How does a binder hold on to a surface where greasy side chains sit among charged ones? Burying hydrocarbon pays only if the shapes fit, and burying a charge is costly unless it finds a partner. A nanobody faces that problem here on secoisolariciresinol dehydrogenase from Pentapetalae, of which the sequence below may be just one domain. Every structure and binding effect described is inferred by computation, and none has been observed experimentally.

The target sequence: MSANSSATPITKILDGKVALITGGASGIGESTTRLFVRHGAKVLIVDVQDDFGHSVCKDIGSDSISYIHCDVTNESNVEKAMDMAISKYGKLDIMFNNTGISSNIGSQI

The starting nanobody: QVQLQESGGGLVQAGGSLRLSCAASGSSFIIDAMGWYRQAPGKQREFVAISLDSILAVAGSVKGRFTISRDNAKNTVYLQMNSLEPEDTAVYYCNVDLGRFLYWGQGTQVTVSA

Computed backbone of the complex, before any changes:
Amino acid sequence: MSANSSATPITKILDGKVALITGGASGIGESTTRLFVRHGAKVLIVDVQDDFGHSVCKDIGSDSISYIHCDVTNESNVEKAMDMAISKYGKLDIMFNNTGISSNIGSQI
Amino acid sequence: QVQLQESGGGLVQAGGSLRLSCAASGSSFIIDAMGWYRQAPGKQREFVAISLDSILAVAGSVKGRFTISRDNAKNTVYLQMNSLEPEDTAVYYCNVDLGRFLYWGQGTQVTVSA
């Protein structure tokens, strides 16, 4: 019976991955944000609740987190958020839609 | 120590479906997260999907086509792959995060023919 697993130099399951999390400033979105960062991701929070979004970024306090005001029903806001993820982190790997509103954010990557 | 066994790979025509399974076994461990990565020939290993607590997410490139699910009682994660394309051809690796170390399975080959 052969061994089917081994440890690797990548120590976190999302190490180096870039995620955009809609509704990420509070509730389930905030919890998802914190879990993703803890597991190695860089996260861009998109939300309309600026005070909560800035508070999450301040609390985490690292280069791995950013916030941008984004109304996901507004195409210009969505474009700016995606541009920021790419300009700041070089790519976008994961779209987590937590607003309860279906949009084209996930389909654009 | 944990052992990961992937299964469910194979050869399929474009437009087809496959379901991958990965069971984690071993003594005395708590699993923080389970996920799927893939590696095509000559490319770096890329993220496909993750199950983290109750959160399920997939890479943007496969959203709408791939779905991840998890059976916590069996420490097993599944990847349902629909509408497969030749670009999905790769070795698919299961991984599990035990807090201090990330463990990888041996991989299962998925080949999608035109």

Numbering runs sequentially along each chain and follows no antibody scheme. Mutations are always in the binder, and each round is compared with the working design, the best so far. The starting nanobody has no reliable modelled placement on the target.

Round 1 tests p.Asn95Ile, and the variant is predicted to perform better than the starting design. A pose emerges in which Ile95, in CDR3, rests against the target's Ile13. Trading a polar amide for branched hydrocarbon plausibly suits this nonpolar neighbour. The variant becomes the working design.

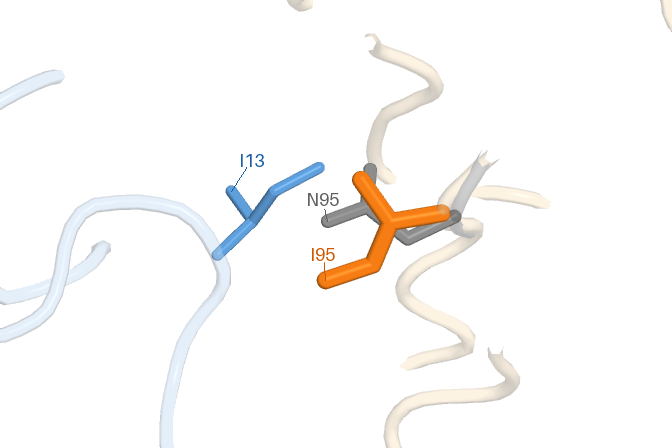
Binder p.Asn95Ile beside target Ile13, with the old binder laid onto the new pose, the old side chain gray, the new one orange and the target blue. These views use one predicted model apiece and draw its polar contacts as dashes; the text goes by what most predictions agree on, which may be fewer bonds.

In round 2, p.Asp97Ala severely compromises predicted affinity. Asp97 in CDR3 lies against the target's Ile13 and hydrogen-bonds to its backbone. Alanine's side chain cannot make that bond, which may be why the variant has no dependable pose.

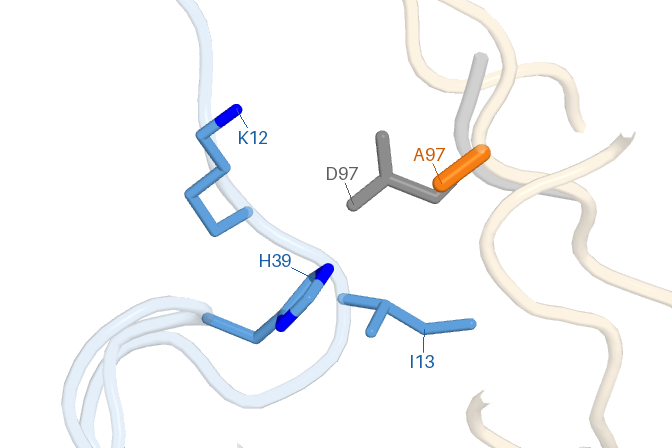
Binder p.Asp97Ala, laid onto the earlier pose, with target Lys12, Ile13 and His39.

Round 3, p.Asp32Gln/p.Ile50Val, greatly strengthens modelled binding. In CDR1, Gln32 only grazes the target's His39, as aspartate did. In CDR2, the smaller Val50 keeps isoleucine's contacts with target Ile13 and Leu14. Binder Ile55 now reaches target Leu35, while Asp97 stops packing against target Ile13. The binder may be seated better, but the credit cannot be divided, and both mutations are carried forward.

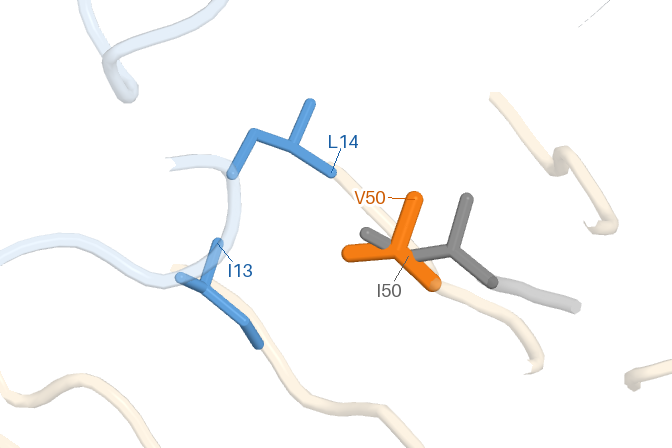
Binder p.Ile50Val with target Ile13 and Leu14.

The round 4 variant, p.Ala33Phe/p.Ala59Tyr, loses a great deal of predicted affinity. Ala33 in CDR1 sits against the target's Ile13, and Ala59 in CDR2 skims its Asp93. With aromatic rings in place of both methyls, no credible pose remains. Crowding is a likely cause, though this round cannot say where.

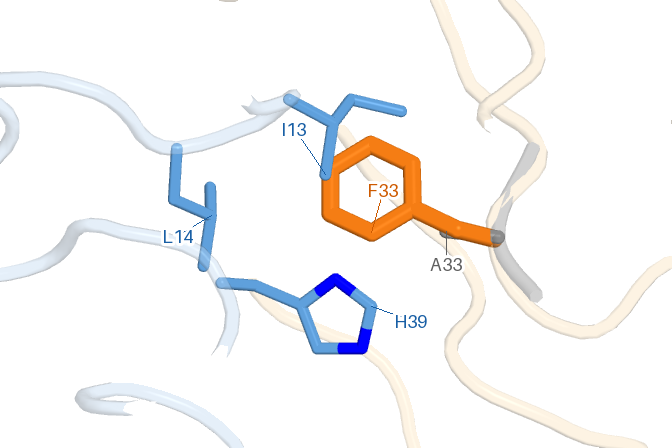
Binder p.Ala33Phe, laid onto the earlier pose, with target Ile13, Leu14 and His39.

Here is the call for round 5, p.Asp53Glu/p.Ile55Val: predicted binding is up. Asp53 in CDR2 hardly reaches the target's Leu35, whereas glutamate, one methylene longer, lies against it and forms a salt bridge with target Arg38. Val55 keeps isoleucine's contacts with target Leu35 and Phe96 and adds Phe36. Either change could be helping, and both join the working design.

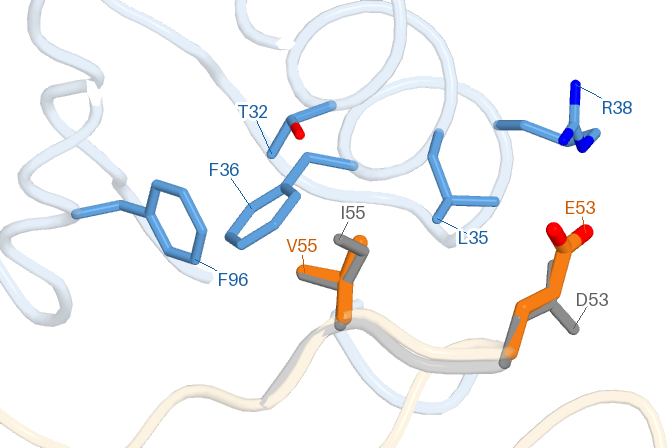
Binder p.Asp53Glu/p.Ile55Val with target Thr32, Leu35, Phe36, Arg38 and Phe96.

For round 6, p.Asp97Ala/p.Arg100Tyr, the computed direction of binding is steeply downward. In the working design, Asp97 only brushes the target's Lys12, Ile13 and His39, and Arg100, also in CDR3, has no stable partner. Replacing both charges nevertheless leaves no trustworthy pose, a result those faint contacts do little to explain.

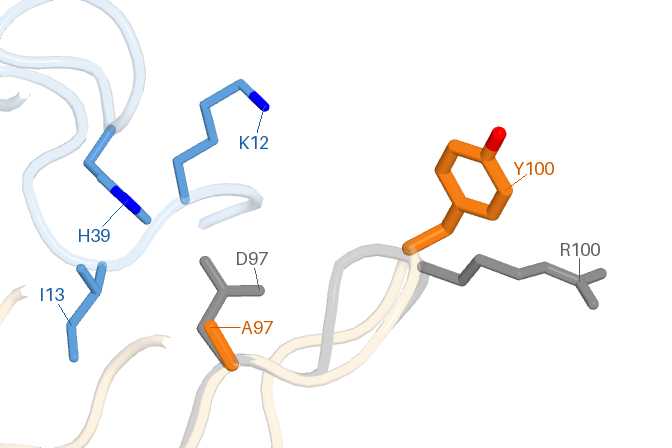
Binder p.Asp97Ala/p.Arg100Tyr, laid onto the earlier pose, with target Lys12, Ile13 and His39.

Against the target, round 7's p.Val50Ile/p.Arg100Tyr variant is expected to perform far worse than the working design. Val50 nestles against target Ile13 and Leu14, and the variant cannot be placed reliably. Isoleucine's extra carbon may crowd that spot, but the tyrosine could also be responsible.

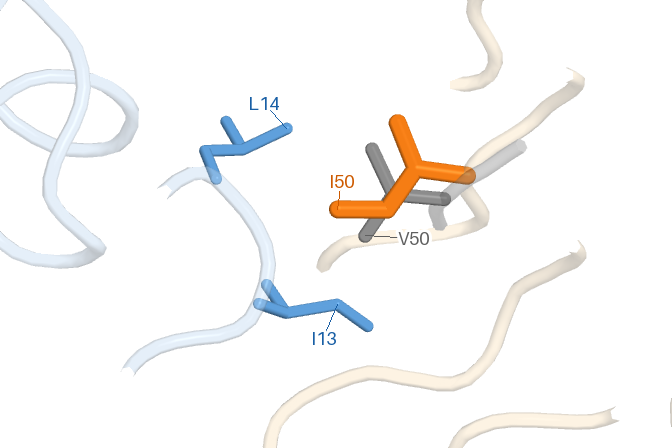
Binder p.Val50Ile with target Ile13 and Leu14.

In round 8, p.Ala33Gly/p.Arg100Tyr compromises modelled affinity. Without its methyl, position 33 keeps only a glancing contact with the target's Ile13, and Tyr100, like arginine, finds no lasting partner. The binder shifts, bringing its Leu52 onto target Ile13 and Leu14 and its Val55 onto target Thr32. These new contacts apparently do not make up the loss.

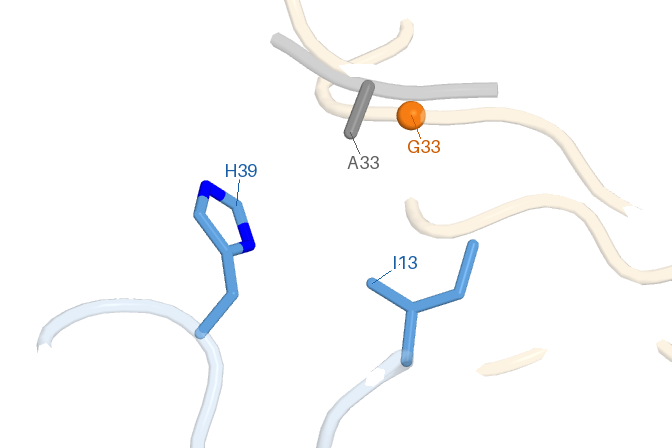
Binder p.Ala33Gly with target Ile13 and His39.

Round 9 takes p.Arg100Tyr alone, and it weakens predicted binding. Where arginine had no steady contact, tyrosine skims the target's Thr8, Pro9 and Ile10, and binder Asp97 regains its hydrogen bond to the backbone of target Ile13. The contacts do not explain the decline. Since tyrosine alone costs about as much as the round 8 pair, glycine cannot be clearly blamed there.

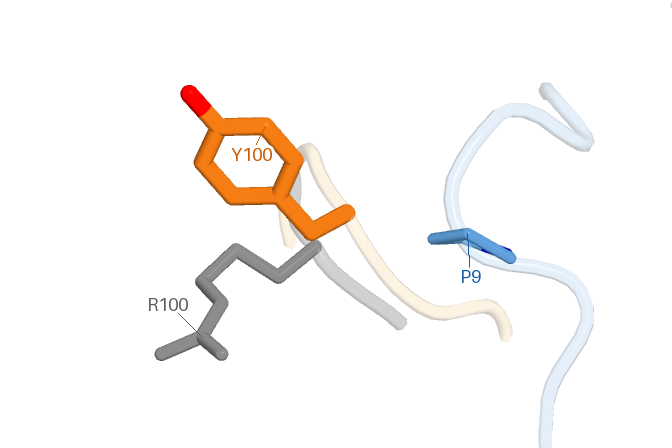
Binder p.Arg100Tyr near target Pro9, with the old binder laid onto the new pose.

The round 10 variant, p.Val50Ile/p.Val58Tyr, loses much of its computed affinity. Ile50 still meets the target's Ile13 and Leu14, and Tyr58 in CDR2 adds target Met95 to valine's faint contacts with Asp93 and Ile94. The pose moves, however, setting binder Ala57 against target Phe36 and binder Asp97 against target Ile13. That exchange costs the Glu53 salt bridge, the packing of binder Tyr37 on target Ile10, and a backbone hydrogen bond from binder Gly60 to target Asp93.

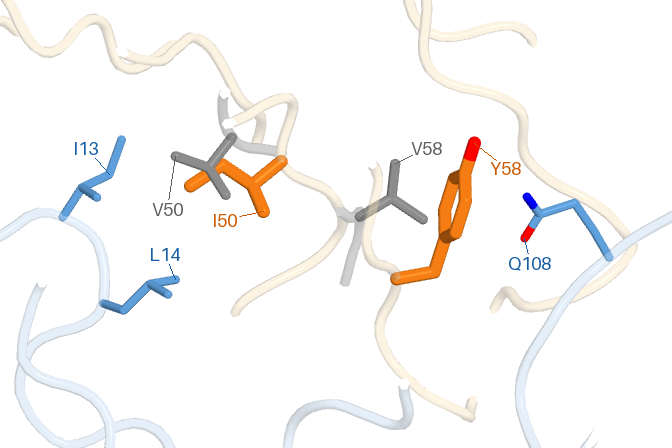
Binder p.Val50Ile/p.Val58Tyr with target Ile13, Leu14 and Gln108.

The call for round 11, p.Ile95Asn/p.Asp97Ala, is that predicted binding is sharply down. Asn95 still lies against the target's Ile13, but offers it a polar amide, and Ala97 retains only a light touch on that residue. As the binder shifts, its Leu52 gains target Leu14, but its Tyr37 and Leu102 leave target Ile10, and Leu102 also leaves Lys12. The hold on this target loop appears to loosen.

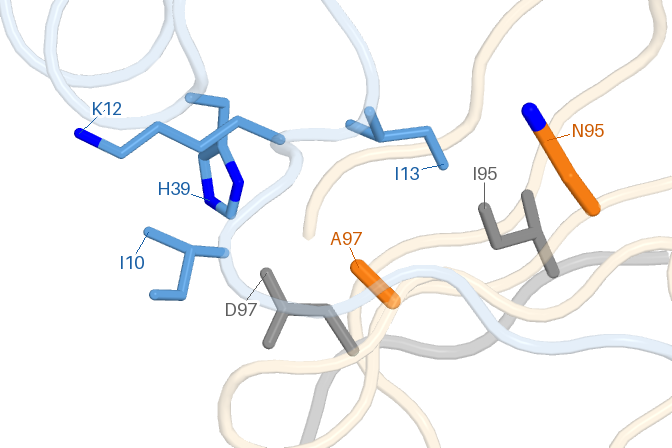
Binder p.Ile95Asn/p.Asp97Ala with target Ile10, Lys12, Ile13 and His39.

For round 12, p.Val58Tyr by itself, modelled binding heads downward. Like valine, the ring merely grazes the target's Asp93 and Ile94. Binder Ala57 gains target Phe36 and Ile94, but binder Tyr37 loses target Ile10, perhaps the more valuable contact. The drop is smaller than in round 10, suggesting that Ile50 adds its own penalty there.

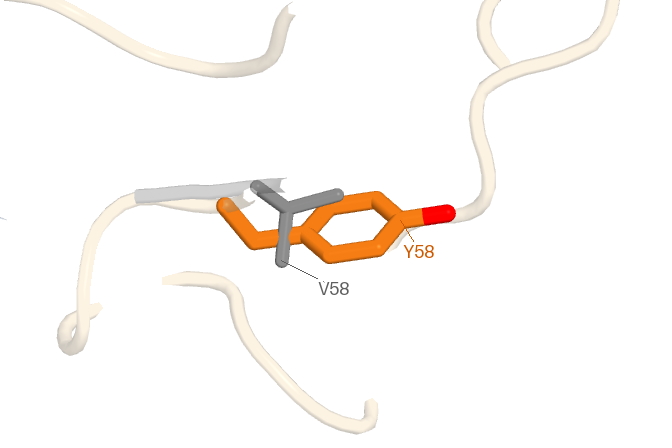
Binder p.Val58Tyr, with no target residue near enough to draw.

Round 13's p.Gln32Glu/p.Val58Tyr variant is predicted to perform on par with the working design. Glu32 keeps glutamine's light contact with the target's His39 and also brushes its Arg38, while Tyr58 stays peripheral. Binder Ala57 meets target Phe36, and Asp97 bonds to the backbone of target Ile13. Glutamate seems to offset the tyrosine's cost, possibly through attraction to the arginine, but with no net gain neither mutation is kept.

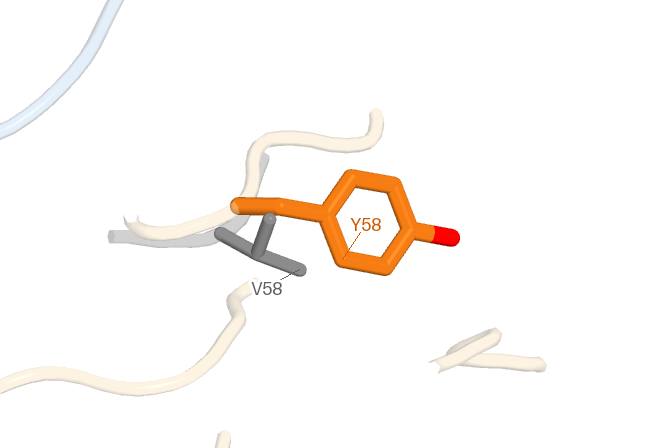
Binder p.Val58Tyr, with no target residue within drawing range.

In round 14, p.Ala33Leu badly compromises expected affinity. Alanine's methyl already meets the target's Ile13, and leucine leaves no convincing pose. Although leucine is hydrophobic too, there is probably no room for it.

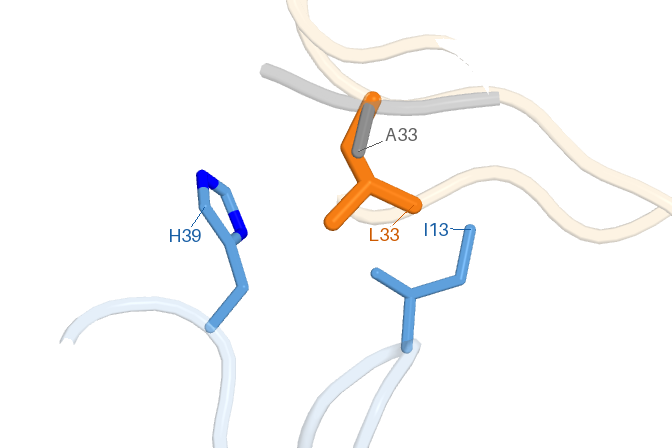
Binder p.Ala33Leu, laid onto the earlier pose, with target Ile13 and His39.

Round 15, p.Ile95Asn/p.Arg100Tyr, greatly weakens computed binding. The variant gives up the isoleucine that packs against the target's Ile13 and has no reliable placement. Tyr100 alone does less harm, so this again points to a need for hydrocarbon at binder position 95.

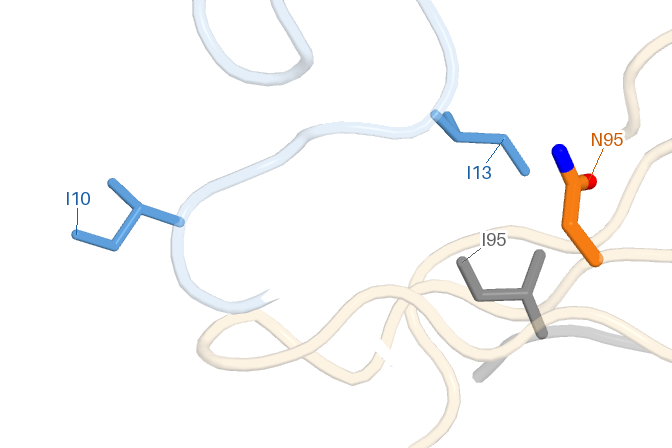
Binder p.Ile95Asn with target Ile10 and Ile13.

The round 16 variant, p.Gly35Val, loses predicted affinity heavily. Gly35 in CDR1 lies just within reach of the target's Ile13, and with valine the model finds no settled pose. Glycine may be supplying the space that the target side chain needs.

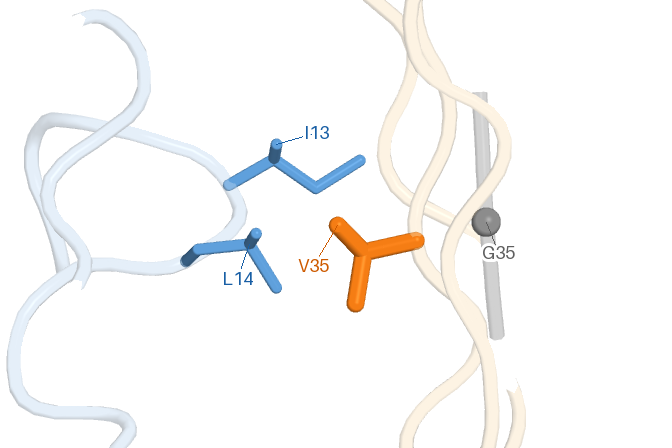
Binder p.Gly35Val, laid onto the earlier pose, with target Ile13 and Leu14.

The call for round 17, p.Asp97Ala on the current working design, is that modelled binding is far down. Alanine loses aspartate's light contacts with the target's Lys12, Ile13 and His39, and the pose shifts. Binder Arg100 and Leu102 form backbone hydrogen bonds with target Ile10 and Thr8 respectively, and binder Phe101 meets target Pro9. Meanwhile binder Tyr37, Leu102 and Trp104 all stop packing against target Ile10. Aspartate may therefore help position CDR3, mattering more than its own contacts suggest.

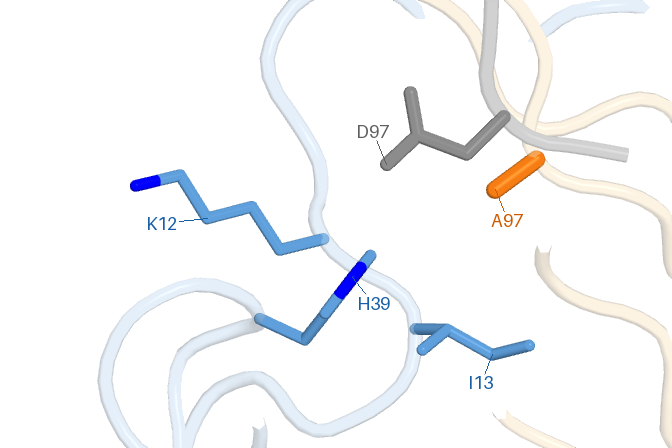
Binder p.Asp97Ala with target Lys12, Ile13 and His39.

For round 18, p.Ala33Trp, the predicted direction is strongly downward. The largest side chain replaces a methyl resting on the target's Ile13, and no dependable pose survives. As with leucine, lack of space is the likely reason.

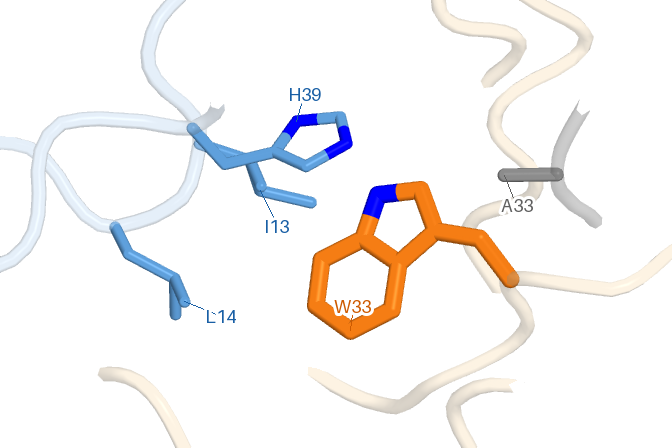
Binder p.Ala33Trp, laid onto the earlier pose, with target Ile13, Leu14 and His39.

In round 19, the p.Ala59Gln variant is expected to perform about as well as the working design. Glutamine lies against the target's Asp93, which alanine only skims, but the closer contact brings no clear benefit and is not kept. This position evidently has room for a longer, flexible side chain.

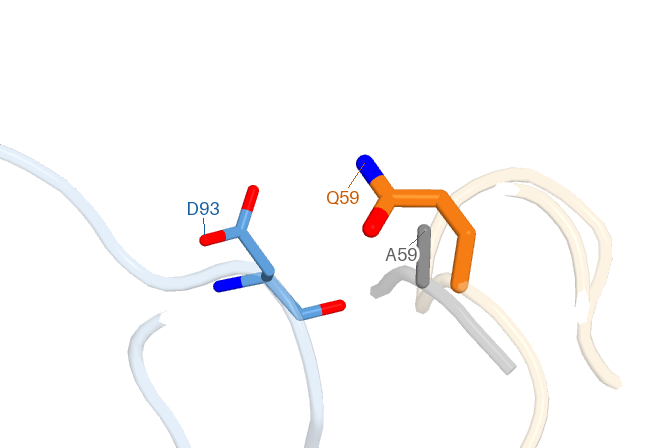
Binder p.Ala59Gln with target Asp93.

The best design overall is the one from round 5, carrying p.Asp32Gln/p.Ile50Val/p.Asp53Glu/p.Ile55Val/p.Asn95Ile. It is predicted to bind far better than the start, with moderate confidence in the modelled interface.

The final sequence: QVQLQESGGGLVQAGGSLRLSCAASGSSFIIQAMGWYRQAPGKQREFVAVSLESVLAVAGSVKGRFTISRDNAKNTVYLQMNSLEPEDTAVYYCIVDLGRFLYWGQGTQVTVSA

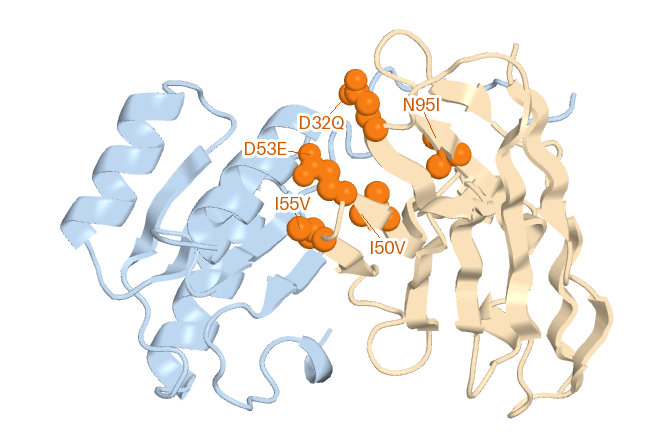
The final complex, with the target pale blue, the binder pale orange and side chains that differ from the start as orange spheres.

The predictions favor a close, nonpolar fit around the target's Ile13 and Leu14, provided by binder Ala33, Val50 and Ile95, with Gly35 leaving space. Binder Tyr37, Leu102 and Trp104 cover target Ile10, and Tyr37 also hydrogen-bonds to the backbone of Ile13. On the target's helix, the models favor binder Leu52 and Val55 against Leu35 and Phe36, and Glu53 long enough to reach Arg38. The framework contributes too, with binder Phe47 against target Leu14, Lys17 and Ile94, and hydrogen bonds to target Asn4, Asp93 and Met95.

The predictions also favor keeping binder Asp97 and Arg100, despite their sparse contacts. They argue against bulk at binder positions 33 and 35, asparagine at 95, alanine at 97, tyrosine alone at 58 or 100, and probably isoleucine at 50. Above all, they favor side chains that fit the available space over extra contacts that come at the price of the grip on the target's Ile10 and Ile13.